Client: The target is a bacterial YbhB/YbcL family Raf kinase inhibitor-like protein.

Target sequence: MKLASSVLEENDFIPAKYTCDGADISPALSWDEPPPGTESFALIVDDPDAPRRTFVHWVLYDIPATVRQLSEQIATVKTLSNGGVQGKNDFGNLGYGGPCPPSGTHRYFFKLYALDKKLGLQPGATKNQLEAAMEGHILATAELVGRYQRQR

Starting minibinder: EEELSEEEKELFDYLFMNFYHRYRKGRGYEMDEEGFREFLENYFDGEDEELMRKLVERFRRYMA

Predicted complex (target, then binder):
Amino acid sequence: MKLASSVLEENDFIPAKYTCDGADISPALSWDEPPPGTESFALIVDDPDAPRRTFVHWVLYDIPATVRQLSEQIATVKTLSNGGVQGKNDFGNLGYGGPCPPSGTHRYFFKLYALDKKLGLQPGATKNQLEAAMEGHILATAELVGRYQRQR
Amino acid sequence: EEELSEEEKELFDYLFMNFYHRYRKGRGYEMDEEGFREFLENYFDGEDEELMRKLVERFRRYMA
């Protein structure tokens, strides 16, 4: 299983459109065939280069097993039209919040998980709550790393 | 004693930038001490209460 984006290549810079320096919308994502037995997907986007502790930009779970892509600019709602459910990021919001490092180049990890069940968490779960619920249910993982430093 | 380490100062700058940016986009907490405290409470998720106090104090002095 591989995770890709039409607007972001592995280890390349995230376009400003998807960051605090632009429209601050989510990038489009796509993935290929998951393992047999996949019942849902989860997605976590975070910045481990934040000082002291990781900063979480996006938490998404219960994406139906038939889904292979997310369009750009996913609305910051509790439940997506495809049935996926959004958790709470470290900005305190549902959905995606873009890179905004004050200095330096930070890495942003887009992590996709194929799971053997739907988790059934309520909207607003944190990364920690999602990870605890996924324990023992992960069939495969995929990762796409983007980088960002502030424009100017 | 209440002075922040260099790493903690970097953390303040990081958190303040992200807090301020969301405020500017109309999606964040209010630009005041209570808003910043709420942002930190969400970020730390019940951990590091002493550090949160120091960061709020730095914010208060910054806004003074």
């Amino acid at each position: 299983m591989k995770l890709a984006s039409s607007v972001l290549e592995e280890n390349d810079f995230i376009p400003a459109k998807y960051t605090c320096d632009g429209a601050d919308i989510s990038p489009a994502l796509s993935w290929d065939e998951p393992p047999p037995g996949t019942e849902s997907f989860a997605l976590i986007v975070d910045d481990p280069d934040a000082p002291r502790r990781t900063f979480v930009h996006w938490v998404l779970y219960d994406i139906p097993a038939t889904v292979r892509q997310l369009s750009e600019q996913i609305a910051t709602v509790k439940t997506l039209s495809n049935g996926g459910v959004q958790g709470k990021n470290d900005f305190g919001n549902l959905g995606y919040g873009g890179p905004c490092p004050p200095s330096g180049t930070h890495r942003y990890f887009f992590k996709l998980y194929a799971l053997d069940k739907k988790l059934g968490l309520q909207p607003g779960a944190t990364k920690n709550q999602l990870e605890a619920a996924m324990e023992g249910h992960i069939l495969a993982t995929a990762e796409l790393v983007g980088r960002y430093q502030r424009q100017r | 004693e209440e002075e922040l380490s260099e790493e903690e100062k970097e953390l303040f700058d990081y958190l303040f930038m992200n807090f301020y940016h969301r405020y500017r986009k109309g999606r964040g907490y209010e630009m005041d001490e209570e808003g910043f405290r709420e942002f930190l409470e969400n970020y730390f998720d019940g951990e590091d209460e002493e550090l949160m106090r120091k960061l709020v104090e730095r914010f208060r002095r910054y806004m003074a």

Consultant: All structures and binding changes here are computed predictions, not observations.

Client: In the binder's first helix, L11 rests against target P51 and R52, while loop residue E47 forms a salt bridge with target R53. What is your verdict on L11W/E47Y?

Consultant: Very unfavourable; predicted binding falls sharply. W11 reaches target P51, R52 and R53, but Y47 finds no steady partner, and binder D48 loses its salt bridge to R52. The bulky ring and lost charge probably disrupt pairing with these arginines.

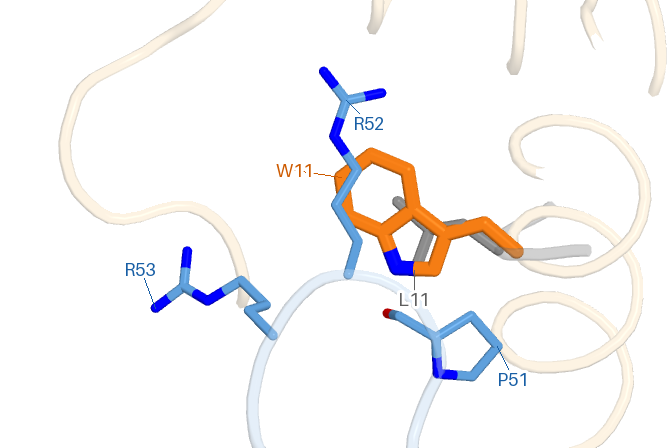
L11W beside target P51, R52 and R53, with the old side chain gray, the new one orange and target residues blue. Dashes in these pictures mark polar contacts in a single prediction; the text goes by what most predictions agree on, which may be fewer bonds.

Client: Binder N18 lies against target F55 and F91; Y62, in the third helix, has no steady contact. Does N18Q/Y62K weaken or strengthen the association?

Consultant: It strengthens it in the model, so this becomes the parent sequence, the one we build on and compare against. Q18 keeps both phenylalanines, adds target C100 and hydrogen-bonds to its backbone, although binder Y14 loses a hydrogen bond to target D47. Glutamine's longer reach is the likely benefit, but K62, still away from the target, could contribute.

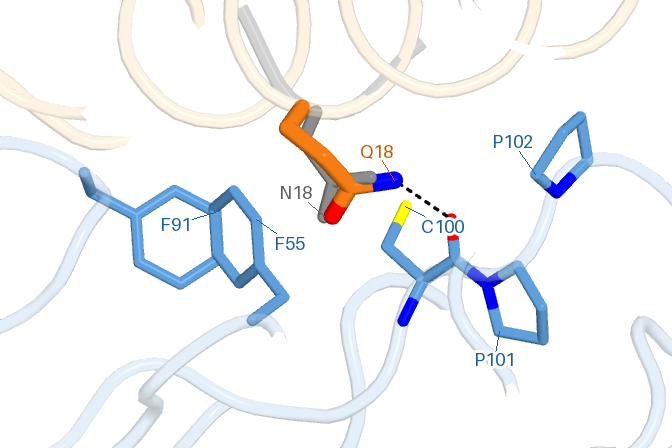
N18Q with target F55, F91 and C100.

Client: Binder Y14 nestles among target A50, P51, F55, P102 and H106, and Q18 spans F55, F91 and C100. Is Y14L/Q18K tighter, looser or the same?

Consultant: Much looser, by prediction. The model cannot place the binder reliably. Leucine may underfill the tyrosine's site, while lysine brings charge into largely nonpolar surroundings.

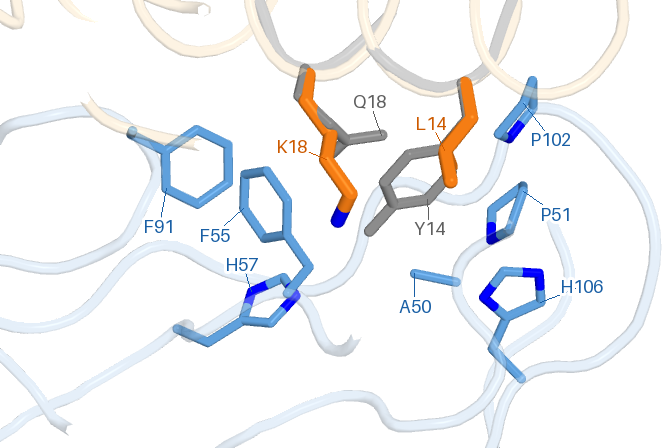
Y14L/Q18K overlaid on the parent's pose, near target P51, F55, F91 and P102.

Client: Binder M17 touches target C100 and P102. H21 meets target C20, F91 and C100 and hydrogen-bonds to D24; binder D48 pairs with target R52. True or false: M17G/H21Y/D48S costs binding.

Consultant: True, the predicted loss is large. Y21 keeps the bond to target D24, but G17 loses its packing and S48 only grazes R52. Binder E47's salt bridge also goes. Glycine may additionally loosen the helix.

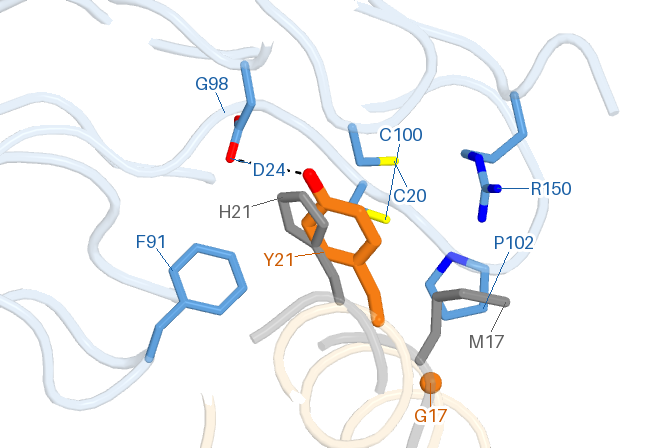
H21Y and M17G near target C20, D24, C100 and P102.

Client: Binder F39, in the second helix, leans on target F55 and F91. With L11 at target P51 and R52, and D48 at R52, does L11V/F39L/D48N retain less affinity than the parent sequence?

Consultant: No, it is expected to retain about the same, and the parent stays. V11 keeps target P51, while L39 only brushes D90 and F91. N48 hydrogen-bonds to target R52 and binder E7 gains a salt bridge there, which may compensate.

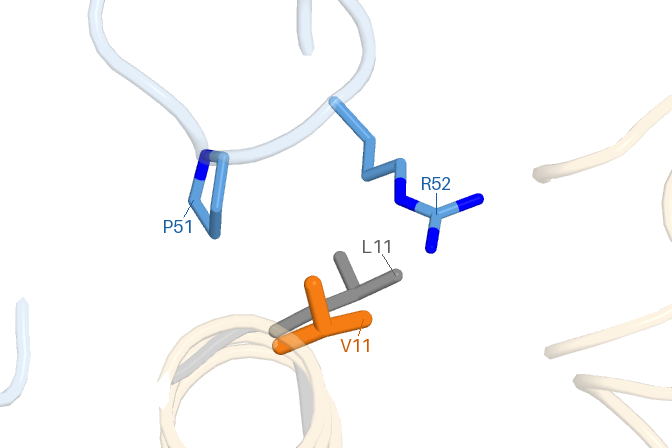
L11V beside target P51 and R52.

Client: Would L11E/H21F/F39Y hurt the grip? Those binder residues sit at target P51/R52, C20/D24/F91/C100 and F55/F91, respectively.

Consultant: No, predicted binding holds about steady, so the parent stays. E11 touches only target R52, and Y39 only F91. F21 gives up the hydrogen bond but keeps histidine's neighbours and adds target G98, so broader packing may offset the losses.

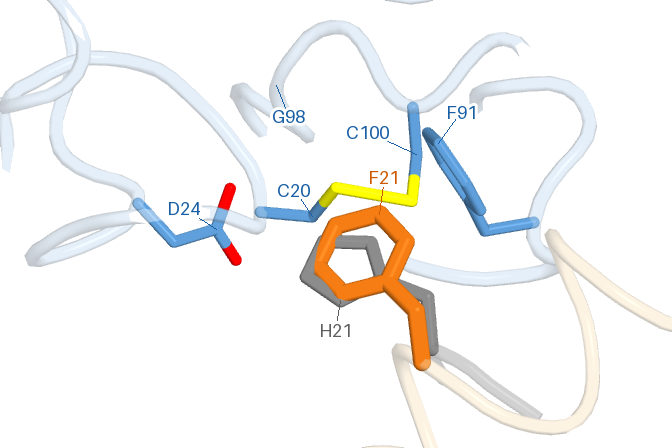
H21F among target C20, D24, F91, G98 and C100.

Client: Binder F44 lies against target R53 and hydrogen-bonds to it through its own backbone; F39 touches target F55 and F91. Your verdict on F39Y/F44L?

Consultant: Strongly unfavourable; computed binding drops far. Y39 again keeps only target F91, L44 hardly reaches R53, and binder Y43 loses its bond to the R53 backbone. F39Y was tolerated in different company, so suspicion falls on F44L, whose leucine offers arginine no flat ring.

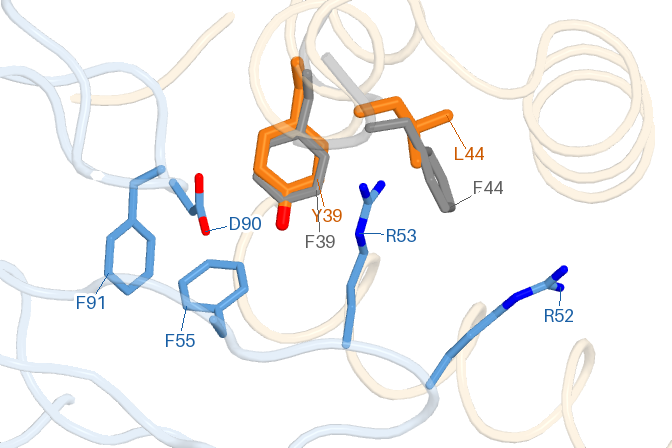
F39Y/F44L near target R53, F55 and F91.

Client: Binder M17 covers target C100 and P102, and H21 sits among C20, D24, F91 and C100. Does M17D/H21V weaken or strengthen the association?

Consultant: It is predicted to weaken it. D17 keeps target P102 and gains a salt bridge to R150, but leaves C100; V21 touches only C100. The new charge pair apparently cannot repay the thinner packing.

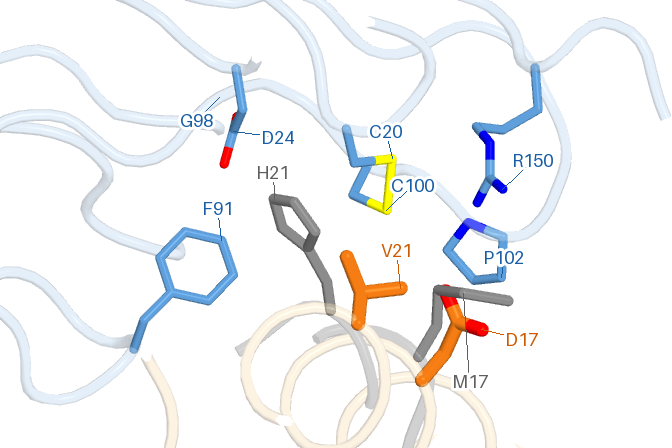
H21V and M17D near target C100, P102 and R150.

Client: Binder Q18 bonds to the backbone of target C100, H21 to target D24, and F44 to target R53. Is Q18M/H21N/F44Y tighter, looser or the same?

Consultant: Far looser in the prediction. M18 preserves the packing but cannot donate the hydrogen bond, N21 keeps only target C20 and C100, and Y44 scarcely meets R53. The losses may add up; none is isolated.

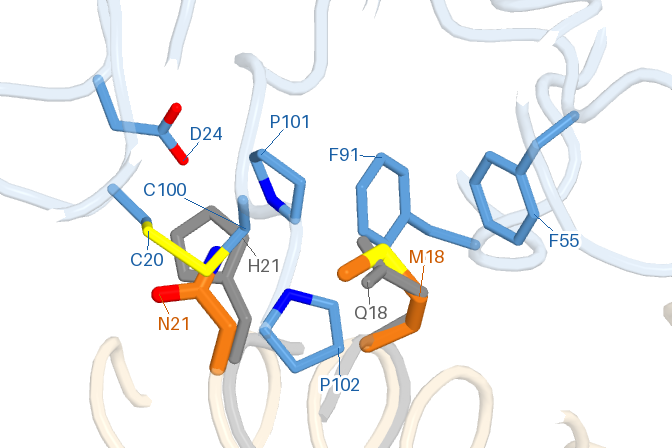
Q18M and H21N near target C20, F55, F91 and C100.

Client: Binder K25 forms a salt bridge with target D24 and bonds to the Y96 backbone. Q18 reaches target F55, F91 and C100, and F44 meets R53. True or false: Q18N/K25R/F44R costs binding.

Consultant: True, modelled binding declines. R25 switches to the backbones of target C20 and G22, N18 keeps only F91, and R44 has little contact with the like-charged target R53. Undoing the glutamine's reach plausibly contributes.

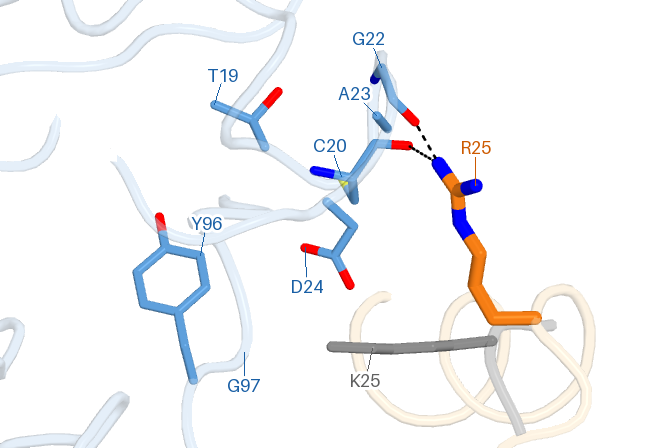
K25R near target C20, G22, D24 and Y96.

Client: Binder Y43 lies across target R53, F55 and D90, hydrogen-bonding with R53, while M17 covers target C100 and P102. Does M17R/Y43N retain less affinity?

Consultant: Yes, much less is predicted. R17 pairs with target D21 and bonds to the C100 and P101 backbones, but sits near the positive R150. N43 makes hydrogen bonds to target R53 and D90 without the ring's packing. Repulsion and lost packing probably outweigh the polar gains.

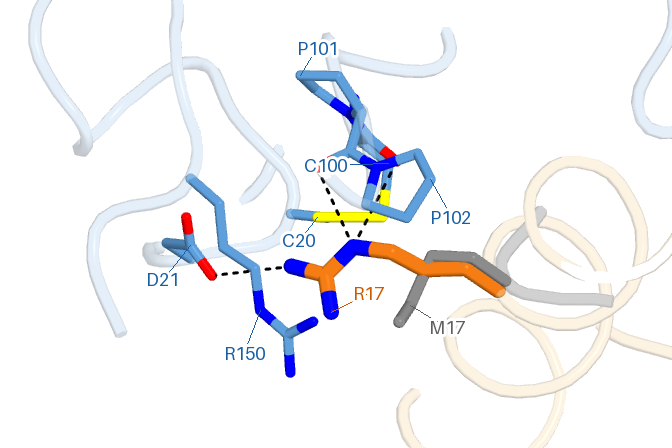
M17R near target D21, C100, P101, P102 and R150.

Client: Binder Y14 fills the site around target P51 and P102, Y43 spans R53, F55 and D90, and loop residue D45 skims target N128. Would Y14L/Y43D/D45T hurt the grip?

Consultant: Yes, the expected weakening is severe, and no dependable bound arrangement emerges. Both rings flanking target F55 are gone, and D43 could bring negative charge near target D90.

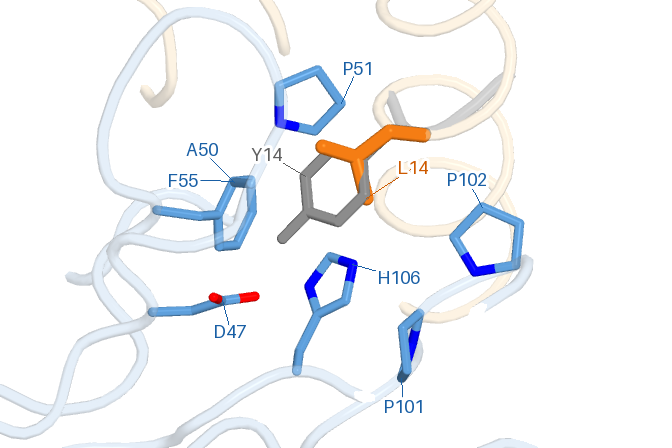
Y14L overlaid on the parent's pose, near target P51, F55, P102 and H106.

Client: Binder R22 touches target F91 and bonds to its backbone. D45 skims target N128, and the binder's own R53, in the third helix, has no steady contact. Your verdict on R22M/D45Q/R53E?

Consultant: Favourable; predicted binding rises, and this is the new parent sequence. M22 stays against target F91, Q45 brushes T126, and E53 remains out of contact. Binder R27 and Y29 gain bonds to the backbones of target Y96 and F91, while binder F44 loses its bond to target R53. Methionine may suit the aromatic neighbour and let the binder's loop settle, but no substitution can be credited alone.

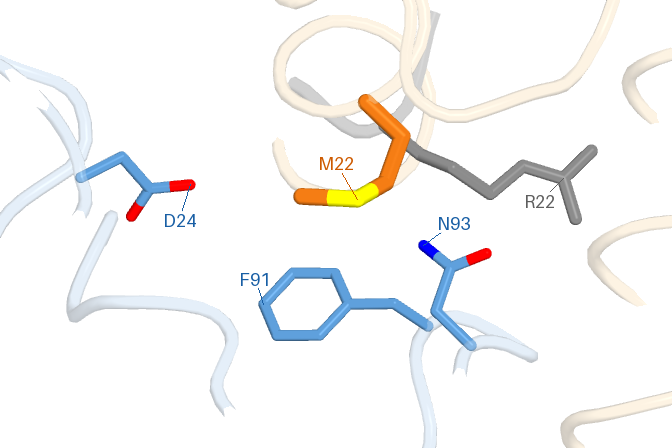
R22M near target D24, F91 and N93.

Client: Binder H21 now touches target C20, F91 and C100 and bonds to D24. Binder D32 and E38 have no steady contacts. Does H21N/D32T/E38R weaken or strengthen the association?

Consultant: Neither, by prediction, so the parent stays. N21 keeps only target C20 and C100, and the other two remain uninvolved. Histidine's bond to D24 therefore seems dispensable here.

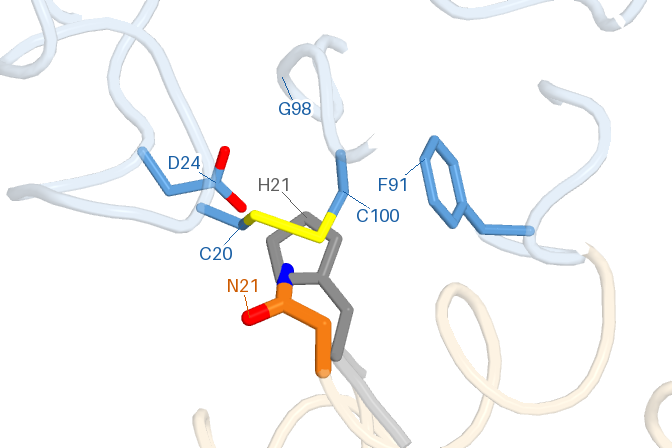
H21N near target C20, D24, F91 and C100.

Client: Binder M17 covers target C100 and P102, Y43 spans R53, F55 and D90, and F44 now only grazes target R52 and R53. Is M17A/Y43E/F44N tighter, looser or the same?

Consultant: Predicted to be much looser, with no trustworthy placement of the binder. Stripping large hydrophobic side chains from both contacting helices probably leaves too little to seat it.

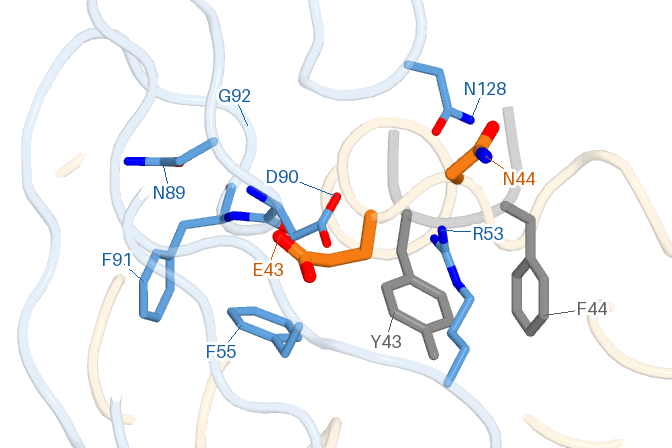
Y43E and F44N overlaid on the parent's pose, near target R53, F55 and D90.

Client: Binder H21 bonds to target D24, F44 grazes the target's arginines, and D48 pairs with target R52. True or false: H21M/F44Y/D48Q costs binding.

Consultant: True, the model expects a loss. M21 keeps target C20 and C100, and Y44 rests on R53, but Q48 has no steady partner. Binder E7 and E8 pair with target R52 instead, apparently without making up the difference.

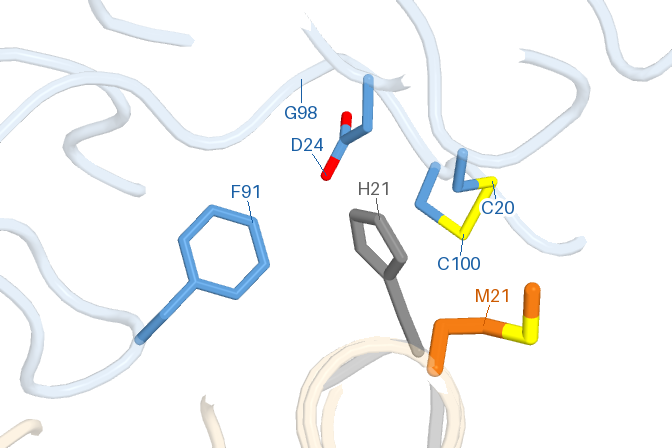
H21M near target C20, D24, F91 and C100.

Client: Binder loop residue Y29 hydrogen-bonds to the backbone of target F91, and D48 pairs with target R52. Does Y29F/D48H retain less affinity?

Consultant: Yes, far less in the prediction. F29, lacking the hydroxyl, only skims target F91, and H48 hardly meets R52. Binder R27 also loses its bond to target Y96. Releasing polar contacts in both loops is the likely cause.

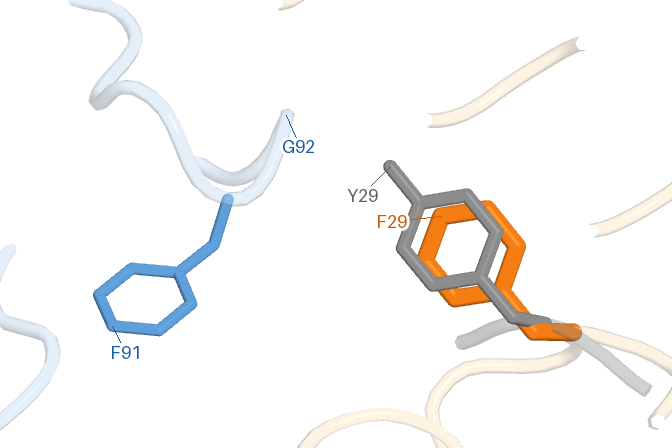
Y29F beside target F91 and G92.

Client: Which design comes out best overall?

Consultant: The one carrying N18Q/R22M/D45Q/R53E/Y62K. It is predicted to bind better than the start, with a confidently modelled interface.

Final sequence: EEELSEEEKELFDYLFMQFYHMYRKGRGYEMDEEGFREFLENYFQGEDEELMEKLVERFRRKMA

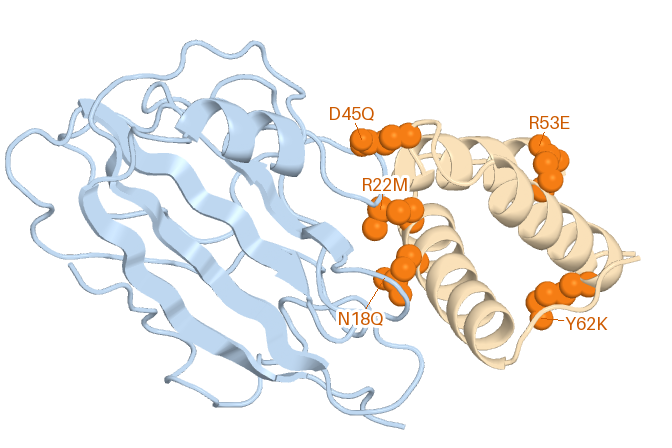
The final complex, with the target pale blue, the binder pale orange and side chains changed from the start as orange spheres.

Client: What does this target want from a binder?

Consultant: The predictions favor broad packing around target F55, F91, C100 and P102, edged with polar contacts. On the binder, that means tyrosines at 14 and 43, methionine at 17, glutamine at 18 to reach the backbone of target C100, and probably methionine at 22. They also favor Y29's hydroxyl near target F91, phenylalanine at 44 despite its light final contact, and a partner for target R52 at 48, either aspartate or asparagine. Binder positions 11, 21 and 39 tolerate some variation.

They disfavor shrinking the tyrosines, putting tiny or charged residues at 17, and combining a bulky 11 with loss of the acid at 47. Added salt bridges do not reliably make up for lost packing. Because substitutions always came in groups, each of these preferences is an inference.